The target is the antitoxin YezG from Lactobacillales.

Target sequence: MLENQLSQLFNDIANNVNRIIPVTWNDLYFNVELKEGDGEVLFYFNTKENPEKYIFSHDIPVIYDIPFSEYMDTFNQLMSISRNILEVLEDNNQPKWYAMVFIVKSRKQLKVEFDYTDWFASSFTSNQRLSFFKYKYLGEEPENNDLLQLFKEMEEYQNKS

Starting design, a 63-residue minibinder: MKFKILSENASEVELPNNPITLYAYLAEDEEGNLHIAMIAVPKGEPIEKFKLSPEEIKKLLKK

In silico complex, binder last:
Amino acid sequence: MLENQLSQLFNDIANNVNRIIPVTWNDLYFNVELKEGDGEVLFYFNTKENPEKYIFSHDIPVIYDIPFSEYMDTFNQLMSISRNILEVLEDNNQPKWYAMVFIVKSRKQLKVEFDYTDWFASSFTSNQRLSFFKYKYLGEEPENNDLLQLFKEMEEYQNKS
Amino acid sequence: MKFKILSENASEVELPNNPITLYAYLAEDEEGNLHIAMIAVPKGEPIEKFKLSPEEIKKLLKK
């Protein structure tokens, strides 16, 4: 059953994230972009003690003194899990997604959003796409009109998909 | 009792080409690991007709 396969894969995401974050996290914002052999996984989290501060996943080894090999193994697993979600959904007649946002709020609410926009076919860079993710999901407002205009263009591109 | 149910209400996961809507419940095991149990509800039906009790959620997680 589709729900059982997705439950297991979402559990695998949550468990791998929980393993690499060495403190009790409160909110988790997981993002994966995926097309064929290309992809990137990242996430942000905060804690109850400092909910205004999001910690970037790629800073975890430095902040918490975690061996790089353990960090890399976890991210390889997160990428593999994400590819399996794509395959399971394709096997169930769902369209190919190019990005997935997996959100856990206060450890009580799950929100999963699939993005069918082919960002890899666009001229938007990985850094621009990360900035757009932080704007949409972490509430980071654009600092200037150039960024505001960029985000409007990215929204227009997403809406045409 | 191995699981603590965290969710008060199920969380919706929408899929575009599916006659069903997926809903998720969150639970925590004794080690603090997060567990997600999902149910399928026919599209357009109210979740209240399919809402699981804590005991039903725990039974689903043990599969």
């Amino acid at each position: 059953m589709l729900e059982n396969q997705l439950s297991q894969l979402f559990n695998d995401i949550a468990n791998n994230v929980n393993r690499i974050i060495p403190v009790t996290w409160n909110d988790l914002y997981f993002n994966v972009e995926l097309k064929e052999g290309d992809g990137e996984v990242l996430f942000y989290f905060n804690t109850k003690e400092n909910p205004e501060k999001y910690i970037f996943s790629h800073d975890i080894p430095v902040i918490y003194d975690i061996p790089f090999s353990e960090y890399m193994d976890t991210f390889n697993q997160l990428m593999s899990i994400s590819r399996n979600i794509l395959e399971v959904l394709e096997d169930n007649n769902q369209p190919k997604w190019y990005a997935m946002v997996f959100i856990v709020k206060s450890r009580k609410q799950l929100k999963v959003e699939f993005d069918y926009t082919d960002w890899f076919a666009s001229s938007f860079t990985s850094n621009q796409r990360l900035s757009f993710f932080k704007y949409k999901y972490l509430g980071e407002e654009p600092e200037n009109n150039d960024l505001l205009q960029l985000f409007k263009e990215m929204e227009e591109y997403q809406n045409k998909s | 009792m191995k699981f603590k149910i965290l969710s008060e209400n199920a969380s919706e996961v929408e899929l575009p080409n599916n006659p069903i809507t997926l809903y998720a419940y969150l639970a925590e095991d004794e080690e603090g690991n997060l567990h997600i149990a999902m149910i399928a509800v026919p599209k357009g039906e109210p979740i209240e007709k399919f809402k699981l009790s804590p005991e039903e959620i725990k039974k689903l997680l043990k599969k």

Every structure here is a computed model, and every effect on binding is predicted from those models rather than measured.

The complex formed by the target and the binder bearing L22Y+L26I is predicted to be about as tight as with the starting design. Both changes sit on the binder's third strand. Y22 lies against target L2 and E3, and I26 against target K108, Q109 and L110, just as the leucines do. A salt bridge appears between binder E8 and target K108 with no net benefit, so the starting design remains the current lead.

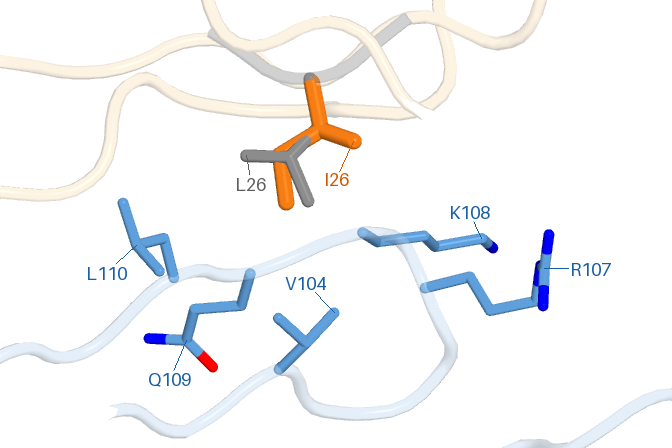
L26I beside target R107, K108, Q109 and L110, with the old side chain in gray, the new one in orange and target residues in blue. Only one of the repeated predictions is pictured each time, with dashes for its possible hydrogen bonds; the text goes by what most predictions agree on, which may be fewer bonds.

Here's what L26K does to this binder: it sharply lowers predicted affinity. L26 rests against target K108, Q109 and L110, but with lysine there the binder can't be placed with any confidence. A plausible reading is that this spot accepts a greasy side chain such as leucine or isoleucine, while a positive charge clashes with target R107 and K108.

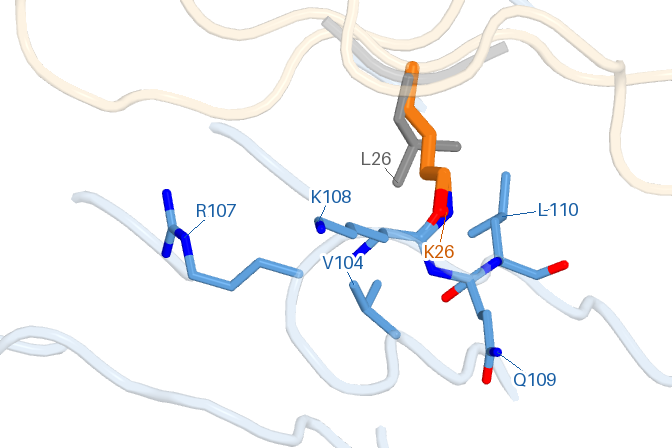
L26K with target V104, R107, K108, Q109 and L110.

Carrying S11R+H35L, the binder is expected to interact more weakly with the target than the current lead does. On the second strand, S11 touches target L110 and hydrogen bonds to its backbone, whereas arginine only grazes Q109 and L110. On the fourth, H35L gives up a faint contact with target N11. Binder L22 and M38 also slip away from target E3. The lost hydrogen bond is a reasonable suspect, though neither change is tested alone.

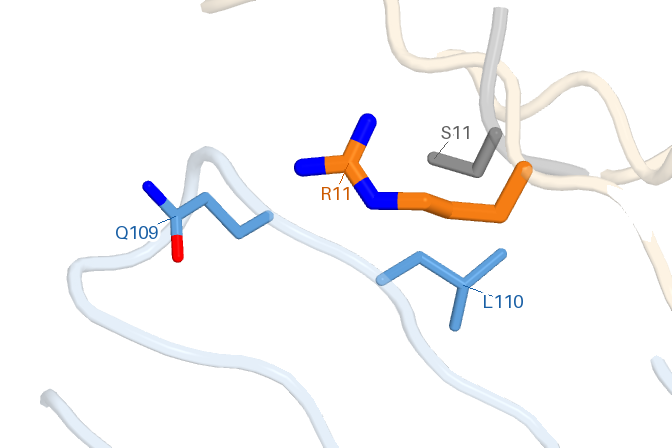
S11R next to target Q109 and L110.

Checked in silico, M38Y+A40E looks like a downgrade. On the fourth strand, M38 nestles among target E3, L6, S7 and F10. Tyrosine keeps S7 and F10 and reaches L110, but loses E3, L6 and the backbone hydrogen bond to S7. Nearby, A40E puts a glutamate against target E3, where the like charges probably repel.

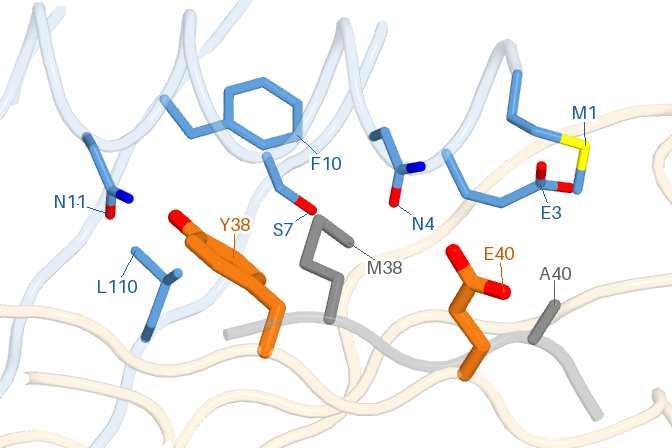
M38Y+A40E with target E3, S7, F10 and L110.

The binder with N17I+M38Q is a weaker predicted hit than the current lead. In the loop after the second strand, isoleucine keeps the backbone hydrogen bond to target Q94 and meets P95, but can't reproduce asparagine's bond to the backbone of target N93. Q38 hydrogen bonds to target E3 and S7 while letting go of L6. New polar contacts may be poor compensation for a nonpolar fit, since polar groups must shed water to make them.

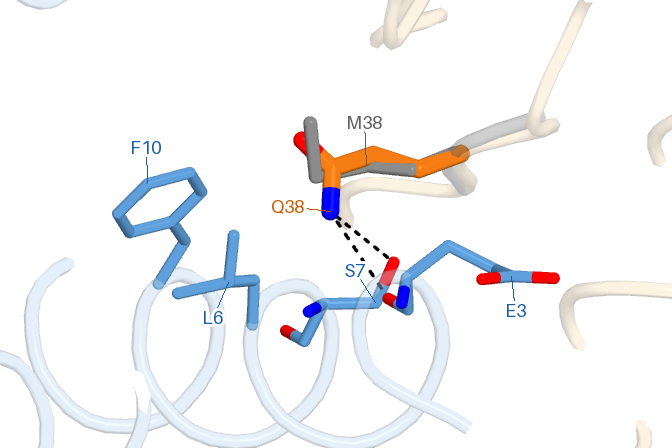
M38Q among target E3, L6, S7 and F10.

With N33T, the binder is computed to bind more weakly than the current lead. Both asparagine and threonine at this fourth-strand position only brush target N15 and N18, so local contacts don't explain the result. Farther off, some contacts form, while binder L22 loses target L2 and E3 and binder M38 loses E3.

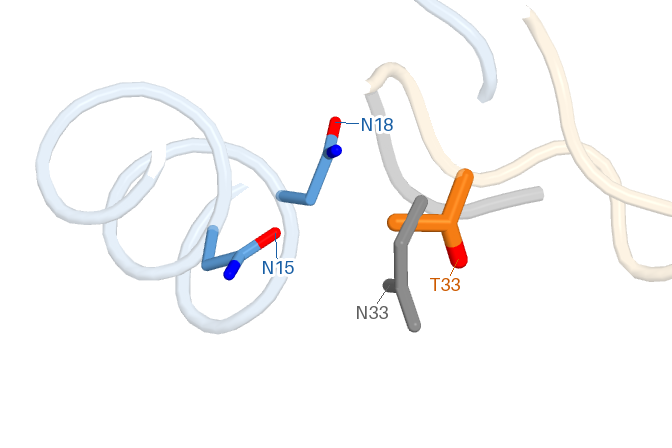
N33T near target N15 and N18.

With M38Y alone, the modelled complex is likely looser than with the current lead. This time tyrosine retains methionine's partners, target E3, L6, S7 and F10. Elsewhere, binder S7 loses its hydrogen bond to the backbone of target K108, and binder L22 parts from target L2. Perhaps the rigid ring fits only by nudging the binder, whereas flexible methionine adapts to the surface.

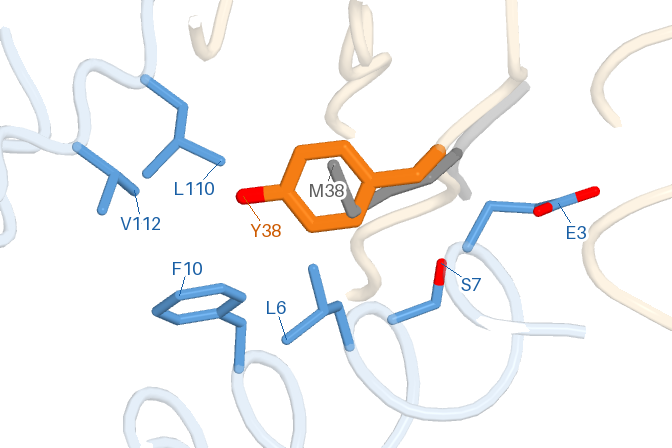
M38Y surrounded by target E3, L6, S7, F10 and L110.

Here's what N18S+L34F does: it raises predicted affinity. Binder loop position 18 hardly engages the target before or after. On the fourth strand, L34 contacts target A14 and V104, while F34 settles against target A14, N18 and W25 and adds a backbone hydrogen bond to N15. An aromatic ring meeting a tryptophan is the likelier source of the gain, though the changes aren't separated. Binder L15 loses target L89 and F114, and binder G32 its bond to target R107, yet this variant becomes the current lead.

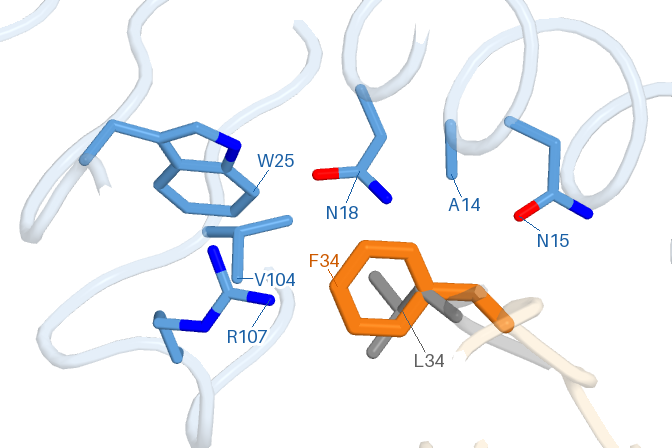
L34F with target A14, N15, N18, W25 and V104.

Carrying L22K+H35N, the binder forms a far weaker predicted interaction than the current lead. K22 still lies against target L2 and E3 and even makes a salt bridge with E3, while N35 skims target N11 as histidine does. The contacts don't account for so large a drop. Partly burying a charge could be costly, as could placing asparagine, a poor strand former, in a strand.

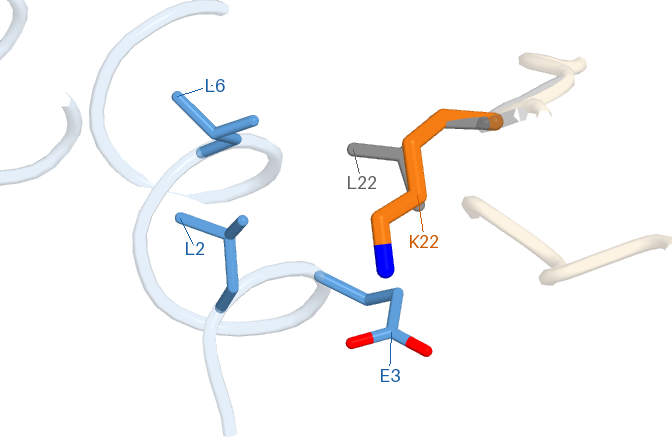
L22K beside target L2, E3 and L6.

In silico, S53T+K63R looks like a wash. Both are conservative changes at loop positions toward the binder's C-terminus. Position 53 has no lasting contact with the target either way, and R63 only just reaches target N4, so there is probably little to gain or lose. Neither change is kept.

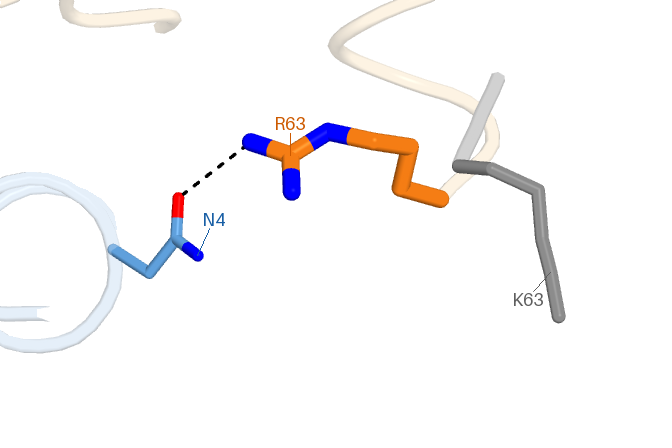
K63R near target N4.

The binder with E8L+N17D is predicted to be a comparable hit to the current lead. E8L removes a glancing loop contact with target K108. D17 loses the hydrogen bond to the backbone of target N93 but keeps its backbone bond to Q94 and its contact with P95. New contacts, from binder I5 to target K108 and binder F34 to target R107, may offset the loss. The current lead stays as it is.

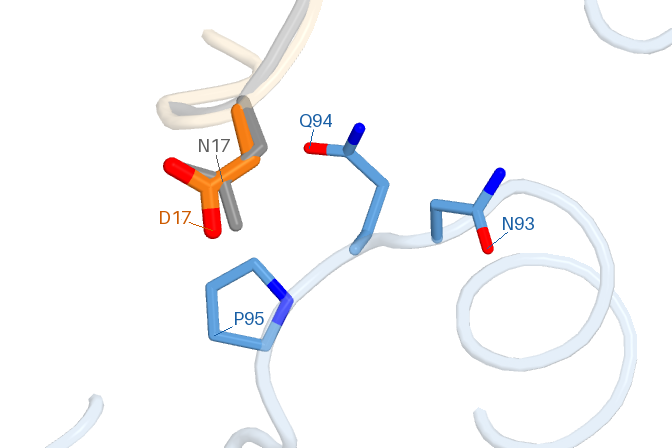
N17D with target N93, Q94 and P95.

With A24L, the binder is expected to bind about as strongly as the current lead. The larger third-strand side chain turns a marginal touch on target L110 into real packing, but binder S11 stops leaning on that same leucine. One contact seems simply to replace another, and the change isn't carried forward.

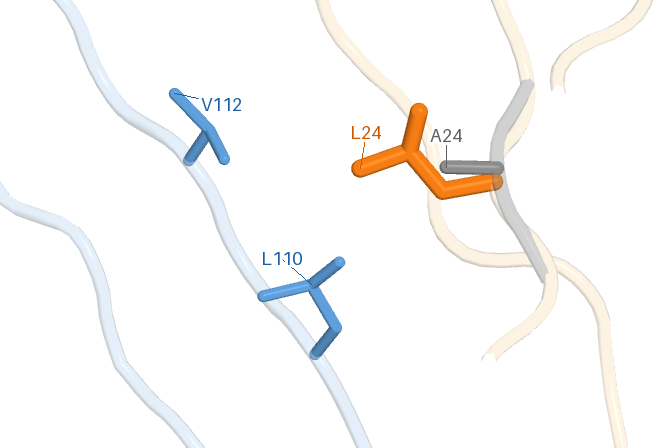
A24L beside target L110 and V112.

The complex with N17L+F34N is predicted to be far looser than with the current lead. L17 keeps target Q94 and P95 but drops the bond to N93. N34 only hovers near target A14, N18 and W25, where phenylalanine sits snugly, and the backbone bond to target N15 goes. So does the bond from binder S7 to target K108. Because the variant containing N17D loses the N93 bond at no net cost, the missing ring is the stronger suspect.

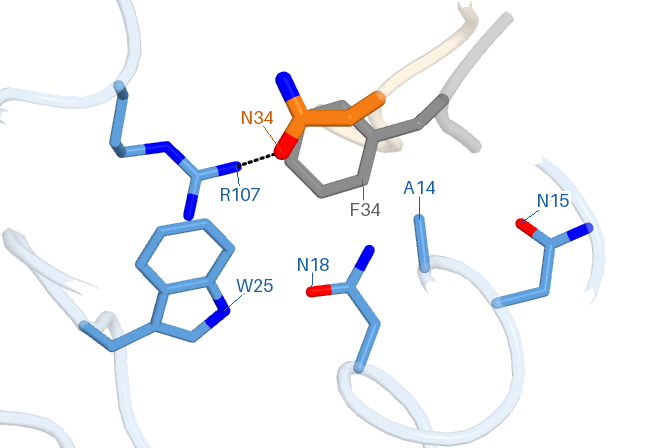
F34N with target A14, N15, N18 and W25.

Here's what S11W does to the binder: it greatly lowers computed affinity. The hydrogen bond to the backbone of target L110 persists, and tryptophan adds contact with K111, but binder S7 loses its bond to target K108. Together with the variant containing S11R, this suggests that bulk at position 11 disturbs how the binder lies along the target's strand.

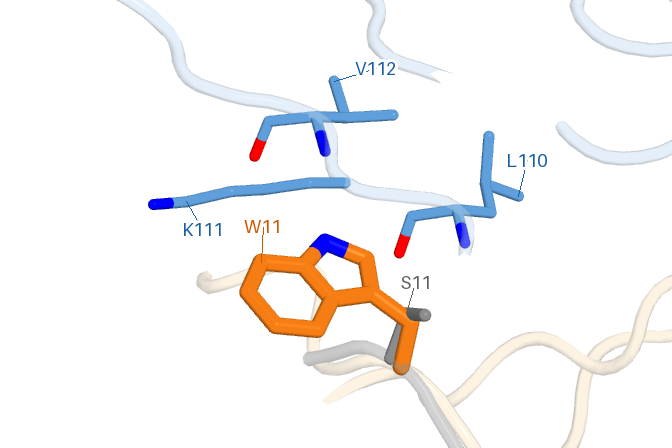
S11W alongside target L110, K111 and V112.

Carrying I36V, the binder forms a stronger predicted interaction than the current lead. This fourth-strand residue keeps its backbone hydrogen bonds to target S7 and N11 and its packing against F10 and L110. One carbon shorter, it no longer presses on target F102 or N11, and takes over contact with target S7 from binder M38. Valine may let the strand seat more comfortably while staying hydrophobic and beta-branched. I36V joins N18S+L34F in the current lead.

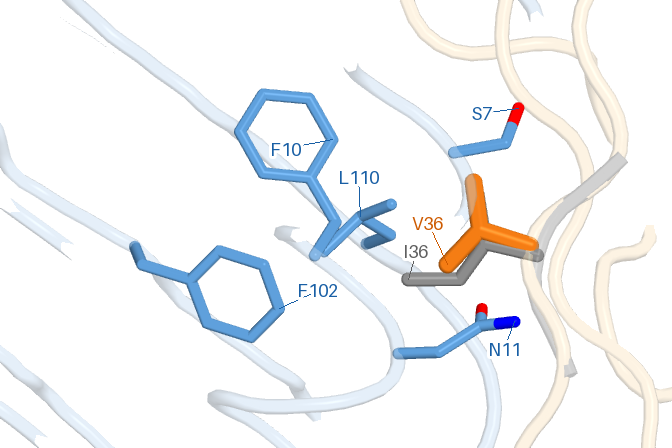
I36V among target S7, F10, N11, F102 and L110.

Checked computationally, E14K+L15E looks like a major downgrade. In the binder's loop, E14 hardly meets the target, whereas K14 gains a salt bridge with target E113 and a backbone hydrogen bond with V112, albeit near the positive K111. E15 gives up leucine's packing on target Q94. Next door, binder P16 loses target P95, and binder N17 its bonds to N93 and Q94. A charge at position 15 may be unseating the loop, though K14 could share the blame.

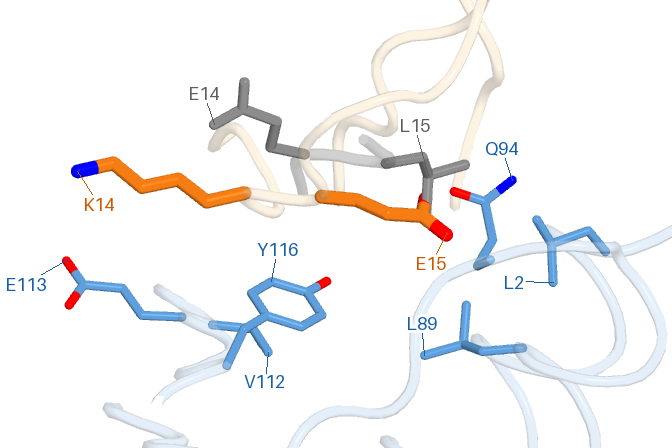
E14K+L15E with target L2, L89, Q94, V112, E113 and Y116.

The binder with N9E+A10P is a stronger predicted hit than the current lead. Contacts in this loop before the second strand scarcely change: E9 keeps the backbone hydrogen bond to target Q109, and P10 lightly touches Q109 where alanine has no stable contact. That leaves the gain unexplained, although proline might stiffen the loop and glutamate might suit the positive charges of target R107, K108 and K111. Both changes enter the current lead.

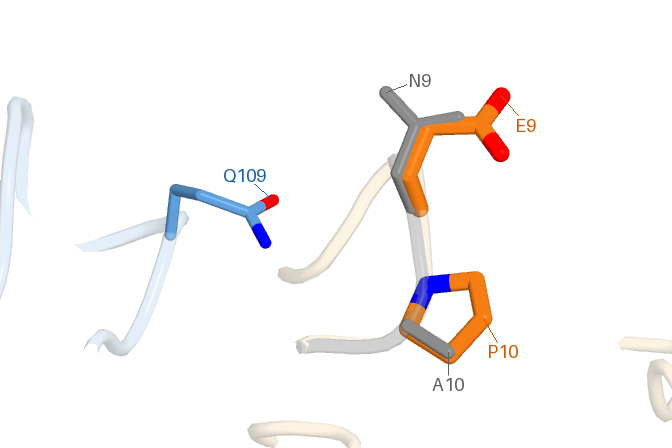
N9E+A10P next to target Q109.

With L15D+V36L, the binder is predicted to bind far more weakly than the current lead. L15 rests on target L2 and Q94, while aspartate makes only passing contact with Q94. L36 keeps target F10 and L110 but loses its packing and backbone bond with target S7. Hydrogen bonds from binder S7, E9 and N17 to target K108, Q109 and N93 also vanish. Either a charge at 15 or a larger side chain at 36 could be responsible, and neither is kept.

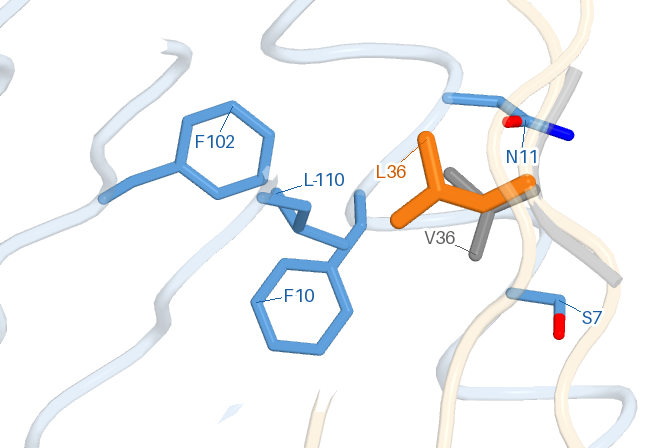
V36L with target S7, F10, N11, F102 and L110.

The best design overall carries N9E+A10P+N18S+L34F+I36V. It is predicted to bind far better than the starting design, and its interface is modelled with confidence.

Final sequence: MKFKILSEEPSEVELPNSPITLYAYLAEDEEGNFHVAMIAVPKGEPIEKFKLSPEEIKKLLKK

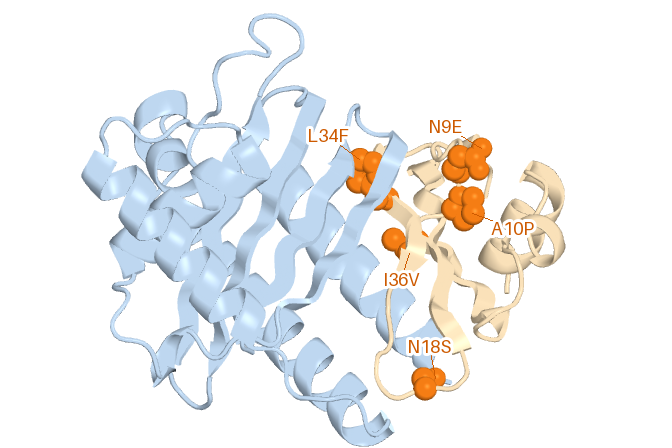
The whole final complex, with the target in pale blue, the binder in pale orange and side chains that differ from the start as orange spheres.

So what does YezG want from a binder? The predictions favor a hydrophobic face on the binder's fourth strand, with each side chain sized to its site: phenylalanine at 34 against target A14, N18 and W25, compact valine at 36 against target F10 and L110, and flexible methionine at 38 against target E3, L6 and F10. On the third strand, they favor uncharged, largely nonpolar residues at 22 and 26.

They also favor preserving the hydrogen bonds from binder positions 7, 9 and 11 to target K108, Q109 and L110, with a small serine at 11 and the pairing of glutamate and proline at 9 and 10. Binder L15, P16 and N17 hold the target's loop from N93 to P95.

Avoid lysine at 26, tryptophan at 11, tyrosine at 38 and threonine at 33. Acids at 15 or 40, lysine at 22, asparagine at 34 and leucine at 36 also look unfavorable, though each appears only alongside another change. In these predictions, a new salt bridge is no substitute for well-fitted nonpolar side chains and intact hydrogen bonds along the backbone.